# Designing a minibinder against prefoldin subunit 3

The target is prefoldin subunit 3 from Saccharomyces cerevisiae.

Target sequence: MDTLFNSTEKNARGIPQAPFIENVNEIIKDPSDFELCFNKFQERLSKYKFMQESKLATIKQLKTRIPDLENTLKICQSLRNHSDEGDESDEPILLHYQLNDTLYTKAQVDIPEDRADLKVGLWLGADVMLEYPIDEAIELLKKKLADSEQSLTVSTEDVEFLRENITTMEVNCARLYNWDVQRRQDLKQAQEGTKNLKI

Starting binder sequence: ARKKIRKLRIYVEELKRGPGVRLSIDTAMRILAILRRYGDDPEARELLREFIEILNKRFPGFIILPDVA

Predicted structure:
């Protein structure tokens, strides 16, 4: 029983592949082991479902975060290259700053002549904003974006792998259940046959 | 894809053979999504029809329309 799960292949993240049961009789030698076997299969199925839900939550978060990273990177690149977009390099970027729902004021972003002096604040979480030179911010954002895209790819692969394993375990559980029903029916018929012979 | 459809064929046959096999709504929705994803495969379309028939018997207040959109 335990060797069936321990000898299976694993994906690149170490998630075991569910074994497909061809013959229940090879798994269950003694019918008294059915409830233990069935409960272990149900526990494994629950673990697969839990892992899949966790991966789906990660994917949802990444699908929100990746566009935010892309937009932040584009804004930083635009700030870095402001003069290359056809304007004078010394002119500030003018903004309308929103104070509340209906009230705005003017603000500006000063673009230094030496772009090495241009700095941006990045929110890192935990209520901390750090100031970065623009080139360092761009490199940090590129790395975080690449890492997030890789994590999305891996998590998406794992969700599909888990979906296949969940399906296999659902089939296994159905076959185990029907095996036990058939076994109990066969036992009942044998008992009825013996009773009839006594008469 | 063929492996997945074959596993689902086996599952549908087990559900037909054993009316006592537990089938949760969560599992039903998952299998429906798989079968609809492979809607170009004729066996998957046949399985979808058969599976909807099983669901209508097991969940009589649950209305599942064939997706023809």
């Amino acid at each position: 029983m335990d060797t069936l799960f321990n000898s299976t292949e694993k994906n690149a993240r170490g998630i075991p592949q569910a074994p497909f049961i061809e013959n229940v009789n090879e798994i269950i030698k003694d019918p008294s082991d059915f409830e233990l076997c069935f409960n272990k299969f149900q526990e494994r199925l629950s673990k697969y479902k839990f892992m899949q839900e966790s991966k789906l939550a990660t994917i949802k978060q990444l699908k929100t975060r990746i566009p935010d990273l892309e937009n932040t990177l584009k804004i930083c690149q635009s700030l870095r290259n402001h003069s290359d977009e056809g304007d004078e390099s010394d002119e500030p970027i003018l903004l309308h700053y929103q104070l509340n729902d209906t009230l705005y004021t003017k603000a500006q972003v000063d673009i230094p002549e030496d772009r090495a002096d241009l700095k941006v604040g990045l929110w890192l979480g935990a209520d901390v904003m750090l100031e970065y030179p623009i080139d360092e911010a761009i490199e940090l954002l590129k790395k975080k974006l690449a890492d997030s895209e890789q994590s999305l790819t891996v998590s998406t692969e794992d969700v599909e792998f888990l979906r296949e394993n969940i399906t296999t375990m659902e089939v296994n559980c159905a076959r185990l259940y029907n095996w036990d029903v058939q076994r109990r029916q066969d036992l009942k018929q044998a008992q009825e046959g013996t009773k009839n012979l006594k008469i | 894809a063929r492996k997945k459809i074959r596993k689902l064929r086996i599952y549908v046959e087990e559900l037909k053979r054993g009316p006592g096999v537990r089938l949760s709504i969560d599992t039903a929705m998952r299998i429906l999504a798989i079968l609809r994803r492979y809607g170009d495969d004729p066996e998957a379309r046949e399985l979808l029809r058969e599976f909807i028939e099983i669901l209508n018997k097991r969940f009589p207040g649950f209305i599942i329309l064939p997706d023809v959109a």

Every structure and outcome here reflects a computed view of the interface, not a laboratory measurement.

## Trial 1: arginine 37 to asparagine

In the binder's second helix, Arg37 forms a salt bridge with target Glu160 but sits near the like charge of target Arg163. Is asparagine here an upgrade over the starting design?

No, it is predicted to be a sideways move, and the starting design remains the parent sequence, on which the next trial builds. The variant cannot be placed reliably on the target; perhaps losing an attraction and a repulsion together evens out.

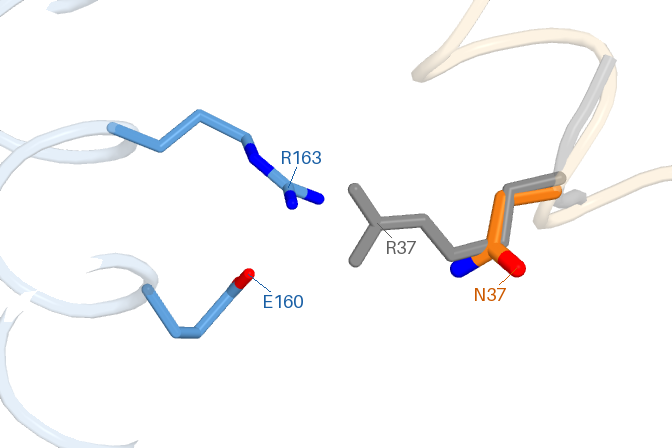
Binder arginine 37 to asparagine beside target Glu160 and Arg163, with the old side chain gray, the new one orange and target residues blue. In every panel, a dashed line is a polar contact in that particular model; a bond that most other predictions lack is treated as absent in the text.

## Trial 2: isoleucine 10 to tyrosine

Ile10, in the binder's first helix, rests against target Phe20 and Val171. Assume it becomes tyrosine. Is binding predicted to drop?

Yes, it is predicted to drop, so Ile10 stays. No dependable pose emerges, but a larger ring with a polar tip may fit this hydrophobic patch poorly.

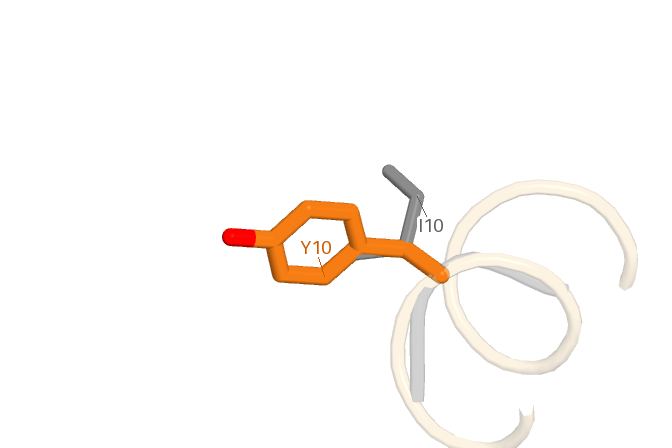
Binder isoleucine 10 to tyrosine, with the parent overlaid on the new pose.

## Trial 3: tyrosine 11 to aspartate, glutamate 14 to glutamine, valine 21 to tryptophan

Binder Tyr11 touches target Glu170, Val171 and Ala174. Binder Glu14 makes a salt bridge to target Arg175 and hydrogen bonds to Asn178, while the binder's loop residue Val21 meets target Ala174 and Tyr177. Are these replacements bad news for binding?

Yes, the prediction is bad news, and they are dropped. The new contacts are uncertain. Lost aromatic packing, a lost charge pair or crowding by tryptophan could each contribute.

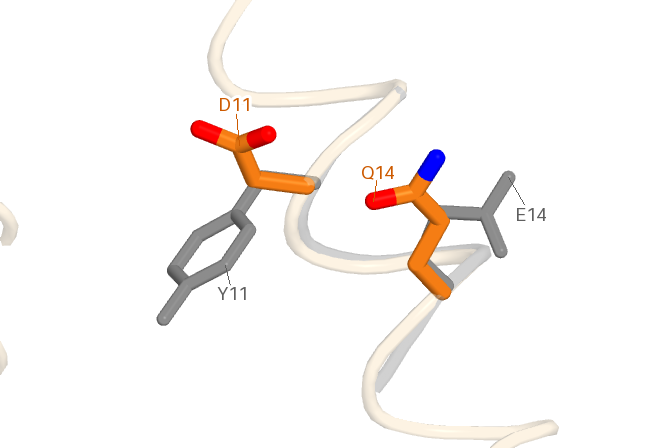
Binder glutamate 14 to glutamine and tyrosine 11 to aspartate, with the parent overlaid on the new pose.

## Trial 4: glycine 18 to glutamine, threonine 27 to lysine, arginine 30 to methionine

The binder's loop residue Gly18 grazes target Asn178. In its second helix, Thr27 hydrogen bonds to target Glu170, and Arg30 pairs with that same glutamate, near target Ile166 and Lys49. What verdict would you give these replacements?

Unfavourable: predicted binding goes down, and the parent sequence stands. The pose is unresolved, though removing both polar partners of target Glu170 is a plausible cause.

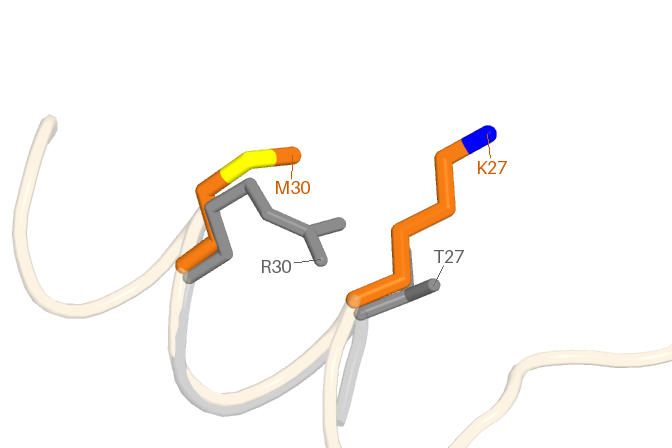
Binder arginine 30 to methionine and threonine 27 to lysine, with the parent overlaid on the new pose.

## Trial 5: alanine 1 to serine, glutamate 14 to aspartate, isoleucine 34 to arginine

Binder Ala1 has no lasting target contact, Glu14 pairs with target Arg175, and binder Ile34 lies against target Arg163. After these replacements, how well does the binder bind?

Probably less well than before, by prediction, so none is kept. Its placement is uncertain. Aspartate may be too short to preserve the salt bridge, and the new arginine may repel target Arg163.

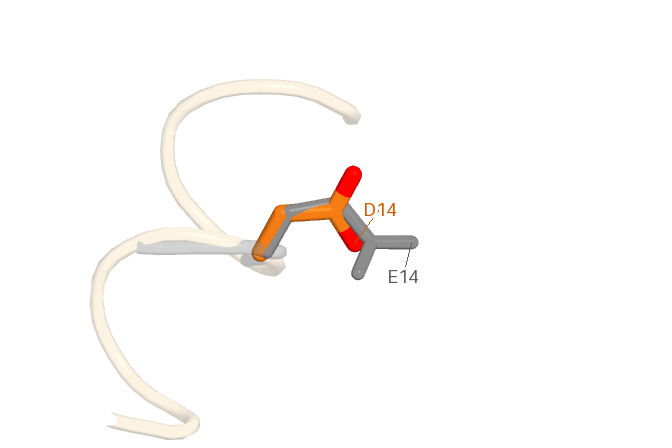
Binder glutamate 14 to aspartate, with the parent overlaid on the new pose.

## Trial 6: lysine 7 to tyrosine, leucine 48 to arginine

Binder Lys7 hydrogen bonds to target Thr168; Leu48, in the binder's third helix, has no regular target partner. Do these replacements give better affinity than the parent sequence has?

No, computed affinity is poorer, and both are discarded. Without a trustworthy pose, contacts cannot say why. Tyrosine might crowd the interface, or arginine might disturb the binder's own fold.

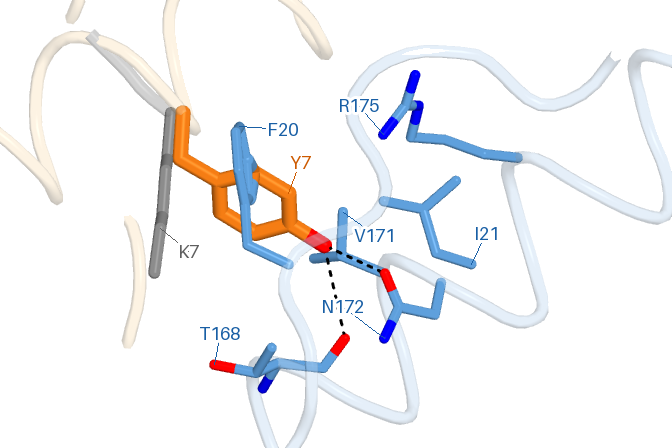
Binder lysine 7 to tyrosine near target Phe20, Thr168, Val171 and Arg175, with the parent overlaid on the new pose.

## Trial 7: lysine 4 to methionine, aspartate 40 to glycine

Lys4, in the binder's first helix, forms salt bridges with target Glu160 and Glu164. The binder's loop residue Asp40 has no consistent target contact. Is this pair an upgrade over the parent sequence?

Yes, it is a large predicted upgrade and becomes the parent sequence. Met4 lies along target Arg163, Glu164 and Thr167, while binder Gly40 remains unengaged. Binder Arg30 trades its salt bridge with target Glu170 for a hydrogen bond to target Gln52. Methionine may suit the carbon portions of these polar side chains, but glycine could also help by relaxing the loop.

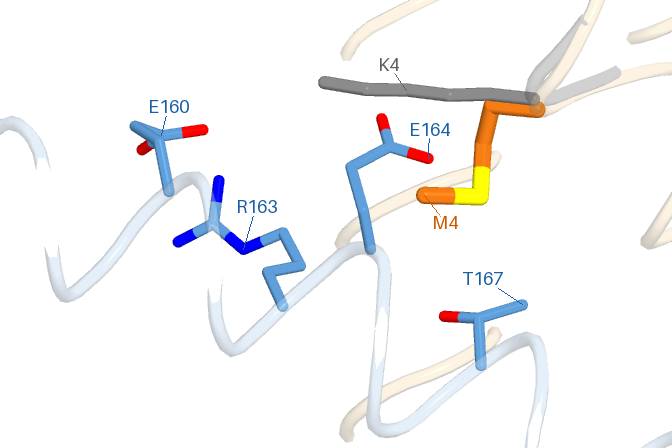
Binder lysine 4 to methionine beside target Glu160, Arg163, Glu164 and Thr167.

## Trial 8: arginine 22 to proline

Arg22, in the loop after the binder's first helix, has no steady hold on the target. Assume proline is introduced. Is binding predicted to drop?

No, it is predicted to rise, and proline joins the parent sequence. Pro22 settles against target Tyr177. Proline rings pack well with aromatic rings, and this one may also stiffen the loop.

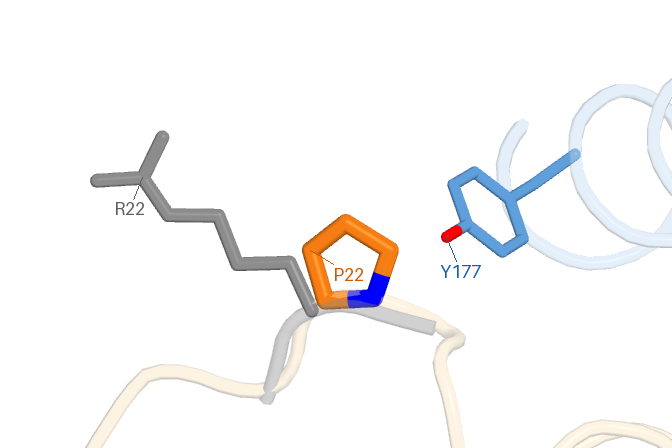
Binder arginine 22 to proline beside target Tyr177.

## Trial 9: methionine 4 to leucine

Binder Met4 contacts target Arg163, Glu164 and Thr167. Would leucine be bad news for binding?

No, the prediction is neither good nor bad, and methionine stays. Leucine reaches the same residues, suggesting that either hydrophobic side chain serves in this setting.

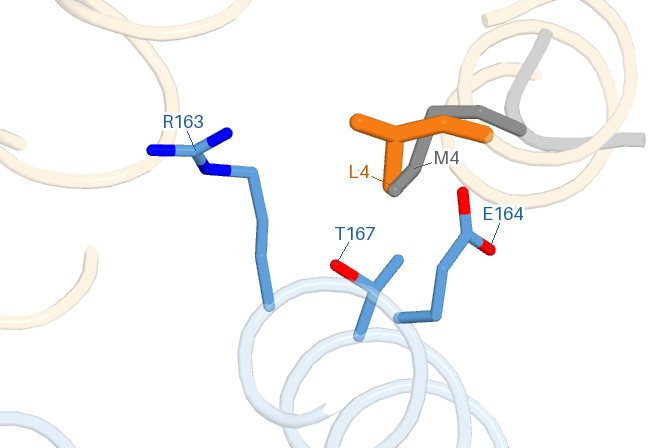
Binder methionine 4 to leucine beside target Arg163, Glu164 and Thr167.

## Trial 10: arginine 17 to lysine, glycine 18 to serine, isoleucine 34 to methionine

Binder Arg17 leans on target Asn178, which binder Gly18 only brushes, and binder Ile34 meets target Arg163. What verdict would you give this set?

Neutral: modelled binding is flat, and the parent sequence is unchanged. Lys17 and Met34 keep the old partners, and Ser18 skims target Tyr177, Asn178 and Val181. The conservative chemistry seems tolerated, although binder Met4 and Leu8 lose some packing and Arg37 loses its bridge to target Glu160.

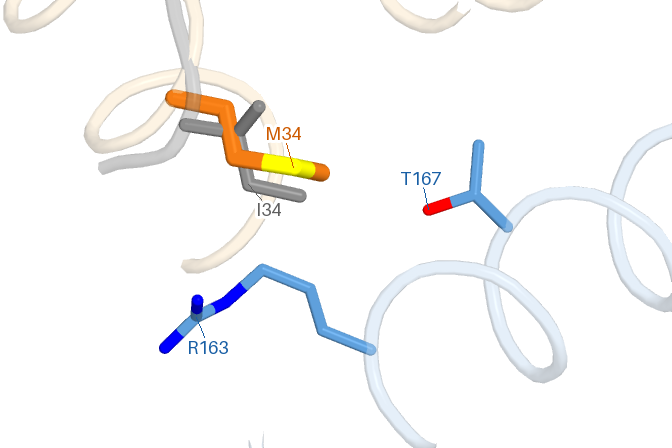
Binder isoleucine 34 to methionine beside target Arg163 and Thr167.

## Trial 11: valine 21 to tyrosine, threonine 27 to tyrosine

Binder Val21 sits against target Ala174 and Tyr177, and binder Thr27 hydrogen bonds to target Glu170. With tyrosine at both positions, how well does the binder bind?

It is expected to bind far less well, so neither replacement is kept. No reliable arrangement is found. One or both sites may lack room for an aromatic ring.

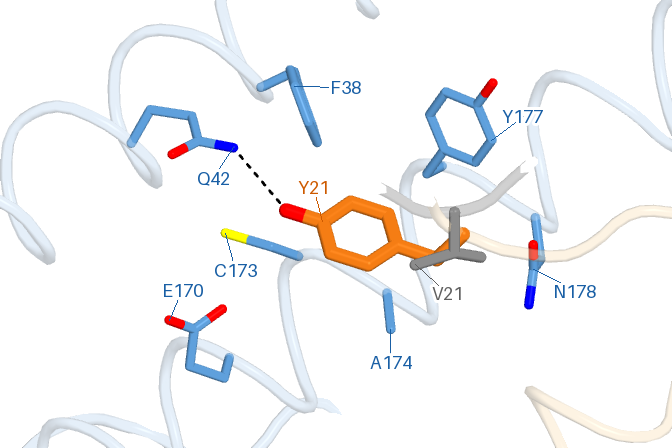
Binder valine 21 to tyrosine, with target residues including Glu170, Ala174, Tyr177 and Asn178.

## Trial 12: lysine 3 to arginine, lysine 7 to isoleucine, glycine 18 to glutamine

Binder Lys3 has no stable target contact, Lys7 touches target Thr167 and hydrogen bonds to Thr168, and binder Gly18 grazes target Asn178. Do these replacements give better affinity than the parent sequence has?

Yes, predicted affinity is better, and all three are carried forward. The pose shifts: Arg3 meets target Gln17 and hydrogen bonds to the backbone of target Ala18, Ile7 lies against target Phe20, and Gln18 hydrogen bonds to target Asn178. Binder Arg6 gains a salt bridge to target Glu22, while binder Met4, Leu8 and Tyr11 give up some packing. Engaging the target's loop probably helps, but no replacement can be credited alone.

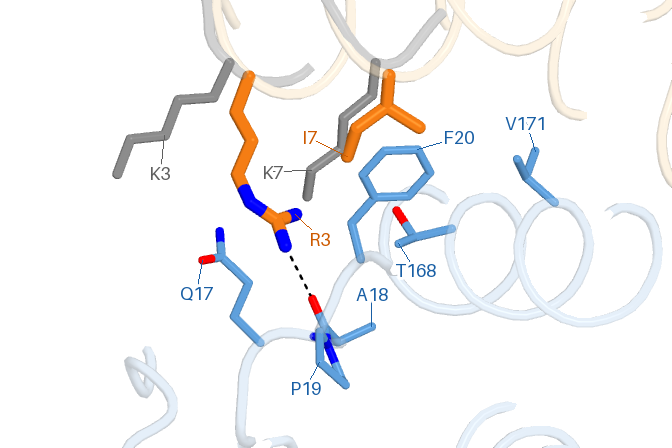
Binder lysine 7 to isoleucine and lysine 3 to arginine near target Gln17, Ala18, Phe20 and Thr168, with the parent overlaid on the new pose.

## Trial 13: tyrosine 11 to tryptophan, arginine 30 to aspartate

Binder Tyr11 covers target Val171 and Ala174. Binder Arg30 now touches target Arg163 and Ile166 and again pairs with Glu170, near target Lys49. Are these replacements an upgrade?

No, they are a slight predicted downgrade and are not kept. Trp11 retains tyrosine's partners and adds target Arg175. Asp30 pairs with target Arg163 but approaches the like charge of Glu170. The new contacts may partly offset that repulsion and losses elsewhere, including binder Arg37's bridge to target Glu164.

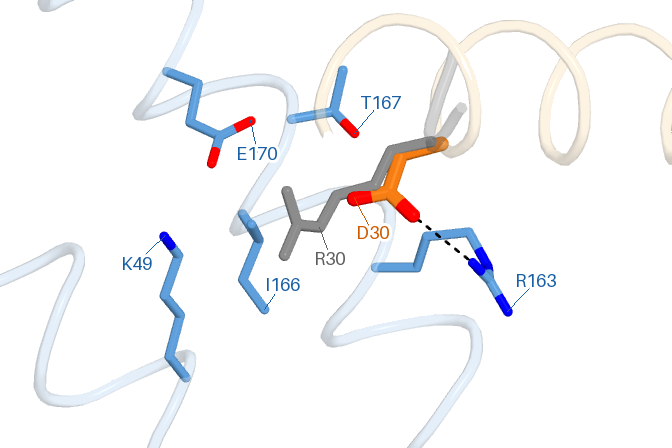
Binder arginine 30 to aspartate beside target Lys49, Arg163, Ile166, Thr167 and Glu170.

## Trial 14: glycine 20 to leucine, isoleucine 34 to asparagine

The binder's loop residue Gly20 brushes target Asn178, while binder Ile34 nestles among target Arg163, Glu164 and Thr167. Assume both are replaced. Is binding predicted to drop?

Yes, it is predicted to drop sharply, and the parent sequence stands. Leu20 finds no lasting partner; Asn34 hydrogen bonds to target Arg163 and Thr167. Binder Gln18 and Pro22 lose their contacts with target Asn178 and Ala174, respectively. Leucine may distort the loop, and the new hydrogen bonds may not repay lost hydrophobic packing.

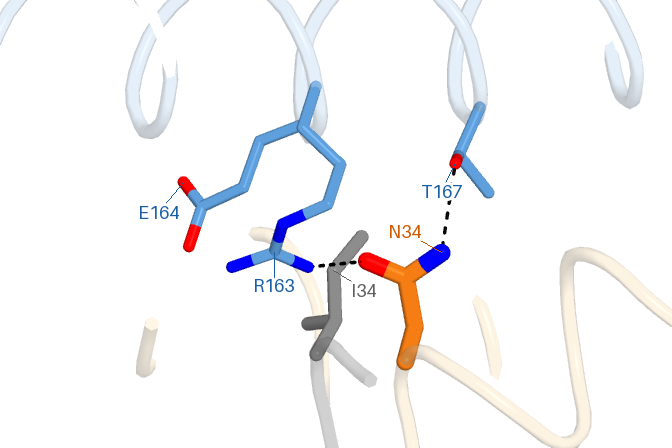
Binder isoleucine 34 to asparagine beside target Arg163, Glu164 and Thr167.

## Trial 15: tyrosine 11 to leucine, isoleucine 31 to tyrosine

Binder Tyr11 spans target Val171 and Ala174, and Ile31, in the binder's second helix, touches target Thr167. Is this pair bad news for binding?

Yes, the prediction is very bad news, and both are dropped. Leu11 reaches only target Val171, while Tyr31 adds a hydrogen bond to target Glu170. The binder's loop loses contacts with target Ala174 and Asn178. An aromatic ring at position 11 may support that end of the interface, though added bulk at 31 could also displace it.

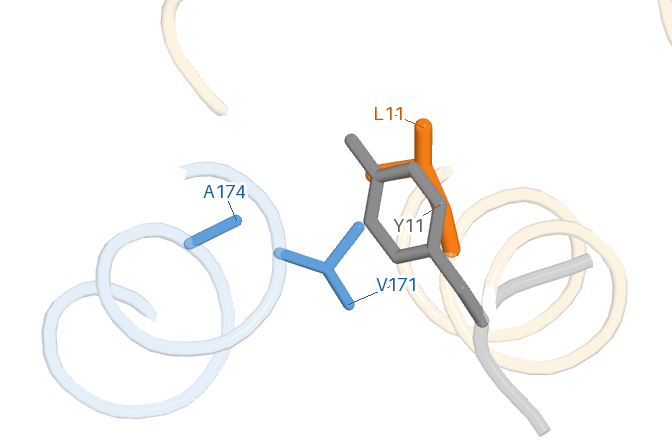
Binder tyrosine 11 to leucine beside target Val171 and Ala174.

## Trial 16: methionine 4 to leucine, glutamine 18 to glycine

Binder Met4 rests on target Glu164 and Thr167, and binder Gln18 hydrogen bonds to target Asn178. What verdict would you give these replacements?

Unfavourable: computed binding goes down, so neither stays. Leu4 keeps methionine's partners and adds target Arg163, but Gly18 loses the hydrogen bond. The pose shifts, and binder Arg3 and Arg6 release the target's loop. Since leucine is neutral in trial 9, losing glutamine is the likelier cause, although the parent sequence differs.

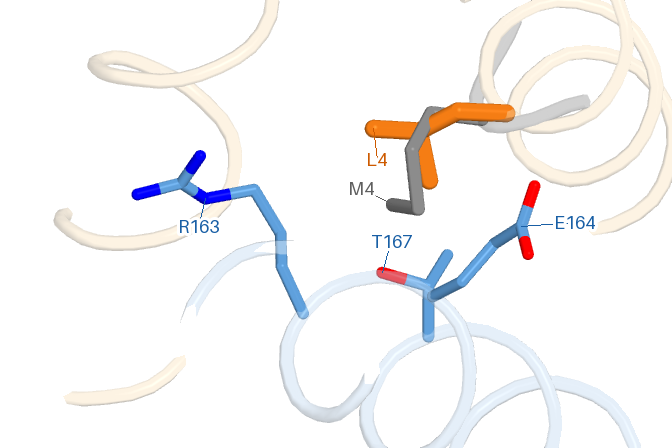
Binder methionine 4 to leucine beside target Arg163, Glu164 and Thr167, with the parent overlaid on the new pose.

## Trial 17: isoleucine 7 to leucine, arginine 30 to lysine

Binder Ile7 contacts target Phe20; binder Arg30 lies along target Arg163 and Ile166 and pairs with Glu170. After these replacements, how well does the binder bind?

Far less well, the prediction says, and the parent sequence is retained. Leu7 adds target Thr168, Val171 and Arg175. Lys30 keeps the salt bridge but leaves target Arg163 and Ile166, and binder Arg3 loses its bond to target Ala18. The contacts do not readily explain so large a loss; exact side-chain shape may matter.

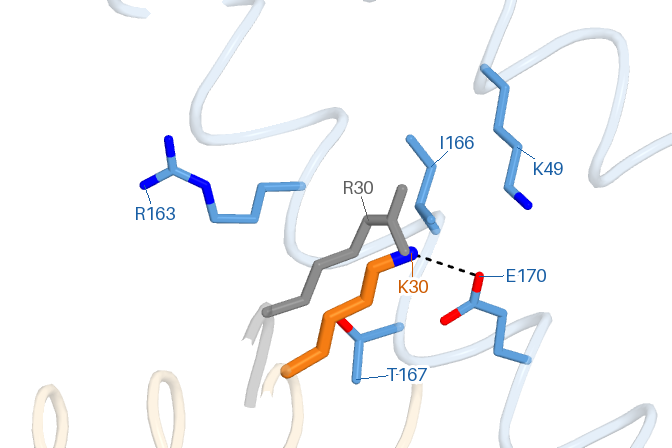
Binder arginine 30 to lysine beside target Lys49, Arg163, Ile166, Thr167 and Glu170.

## Trial 18: tyrosine 11 to valine, tyrosine 38 to lysine

Binder Tyr11 covers target Val171 and Ala174, while Tyr38, in the binder's second helix, leans on and hydrogen bonds to target Glu164. Do these replacements give better affinity?

No, predicted affinity is far poorer, and both are discarded. Lys38 forms a salt bridge with target Glu164, but Val11 reaches only target Val171, and the binder's loop again loses contacts. The resemblance to trial 15 suggests that position 11 needs a large ring, though neither trial isolates it.

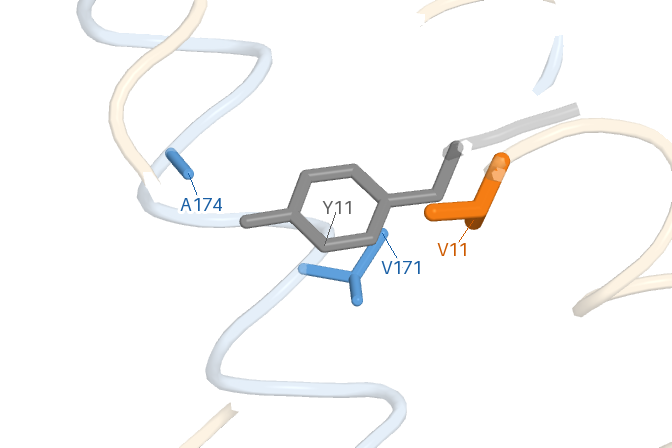
Binder tyrosine 11 to valine beside target Val171 and Ala174.

## The resulting design

The best design comes from trial 12 and is predicted to bind far better than the start, with a confidently modelled interface. It carries the new residues Arg3, Met4, Ile7, Gln18, Pro22 and Gly40.

Final binder sequence: ARRMIRILRIYVEELKRQPGVPLSIDTAMRILAILRRYGGDPEARELLREFIEILNKRFPGFIILPDVA

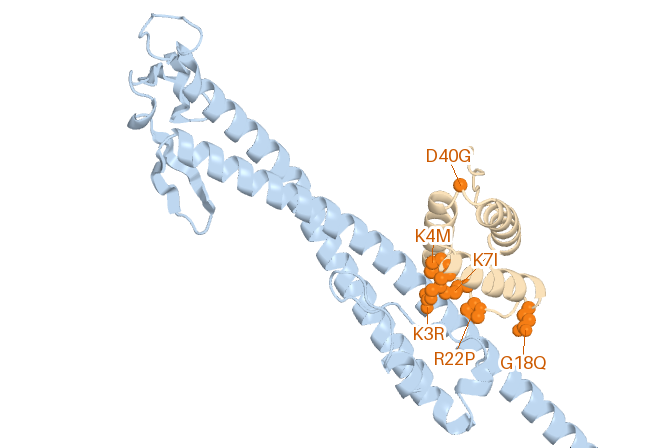
The whole final complex, with the target pale blue, the binder pale orange and side chains that differ from the start as orange spheres.

## What this target wants from a binder

The predictions favor a hydrophobic face on the binder's first helix: methionine, or possibly leucine, at 4 against target Glu164 and Thr167, isoleucines at 7 and 10 against target Phe20, and an aromatic ring at 11 over target Val171 and Ala174. Around it, binder Arg3 and Arg6 hold the target's loop, and binder Glu14 pairs with target Arg175.

In the binder's loop, they favor proline at 22 against target Tyr177, the only gain traced to a single replacement, and probably glutamine at 18 for target Asn178. On the binder's second helix, they favor keeping Thr27 and Arg30 for target Glu170, hydrophobic packing at 31 and 34 around target Thr167, and Tyr38 for target Glu164.

They generally disfavor added bulk at binder positions 10, 20, 21, 27 and 31, smaller side chains at 11, and polar ones at 34, though most of this evidence comes from combined replacements. Preserving close packing appears to count for more than adding a hydrogen bond or salt bridge.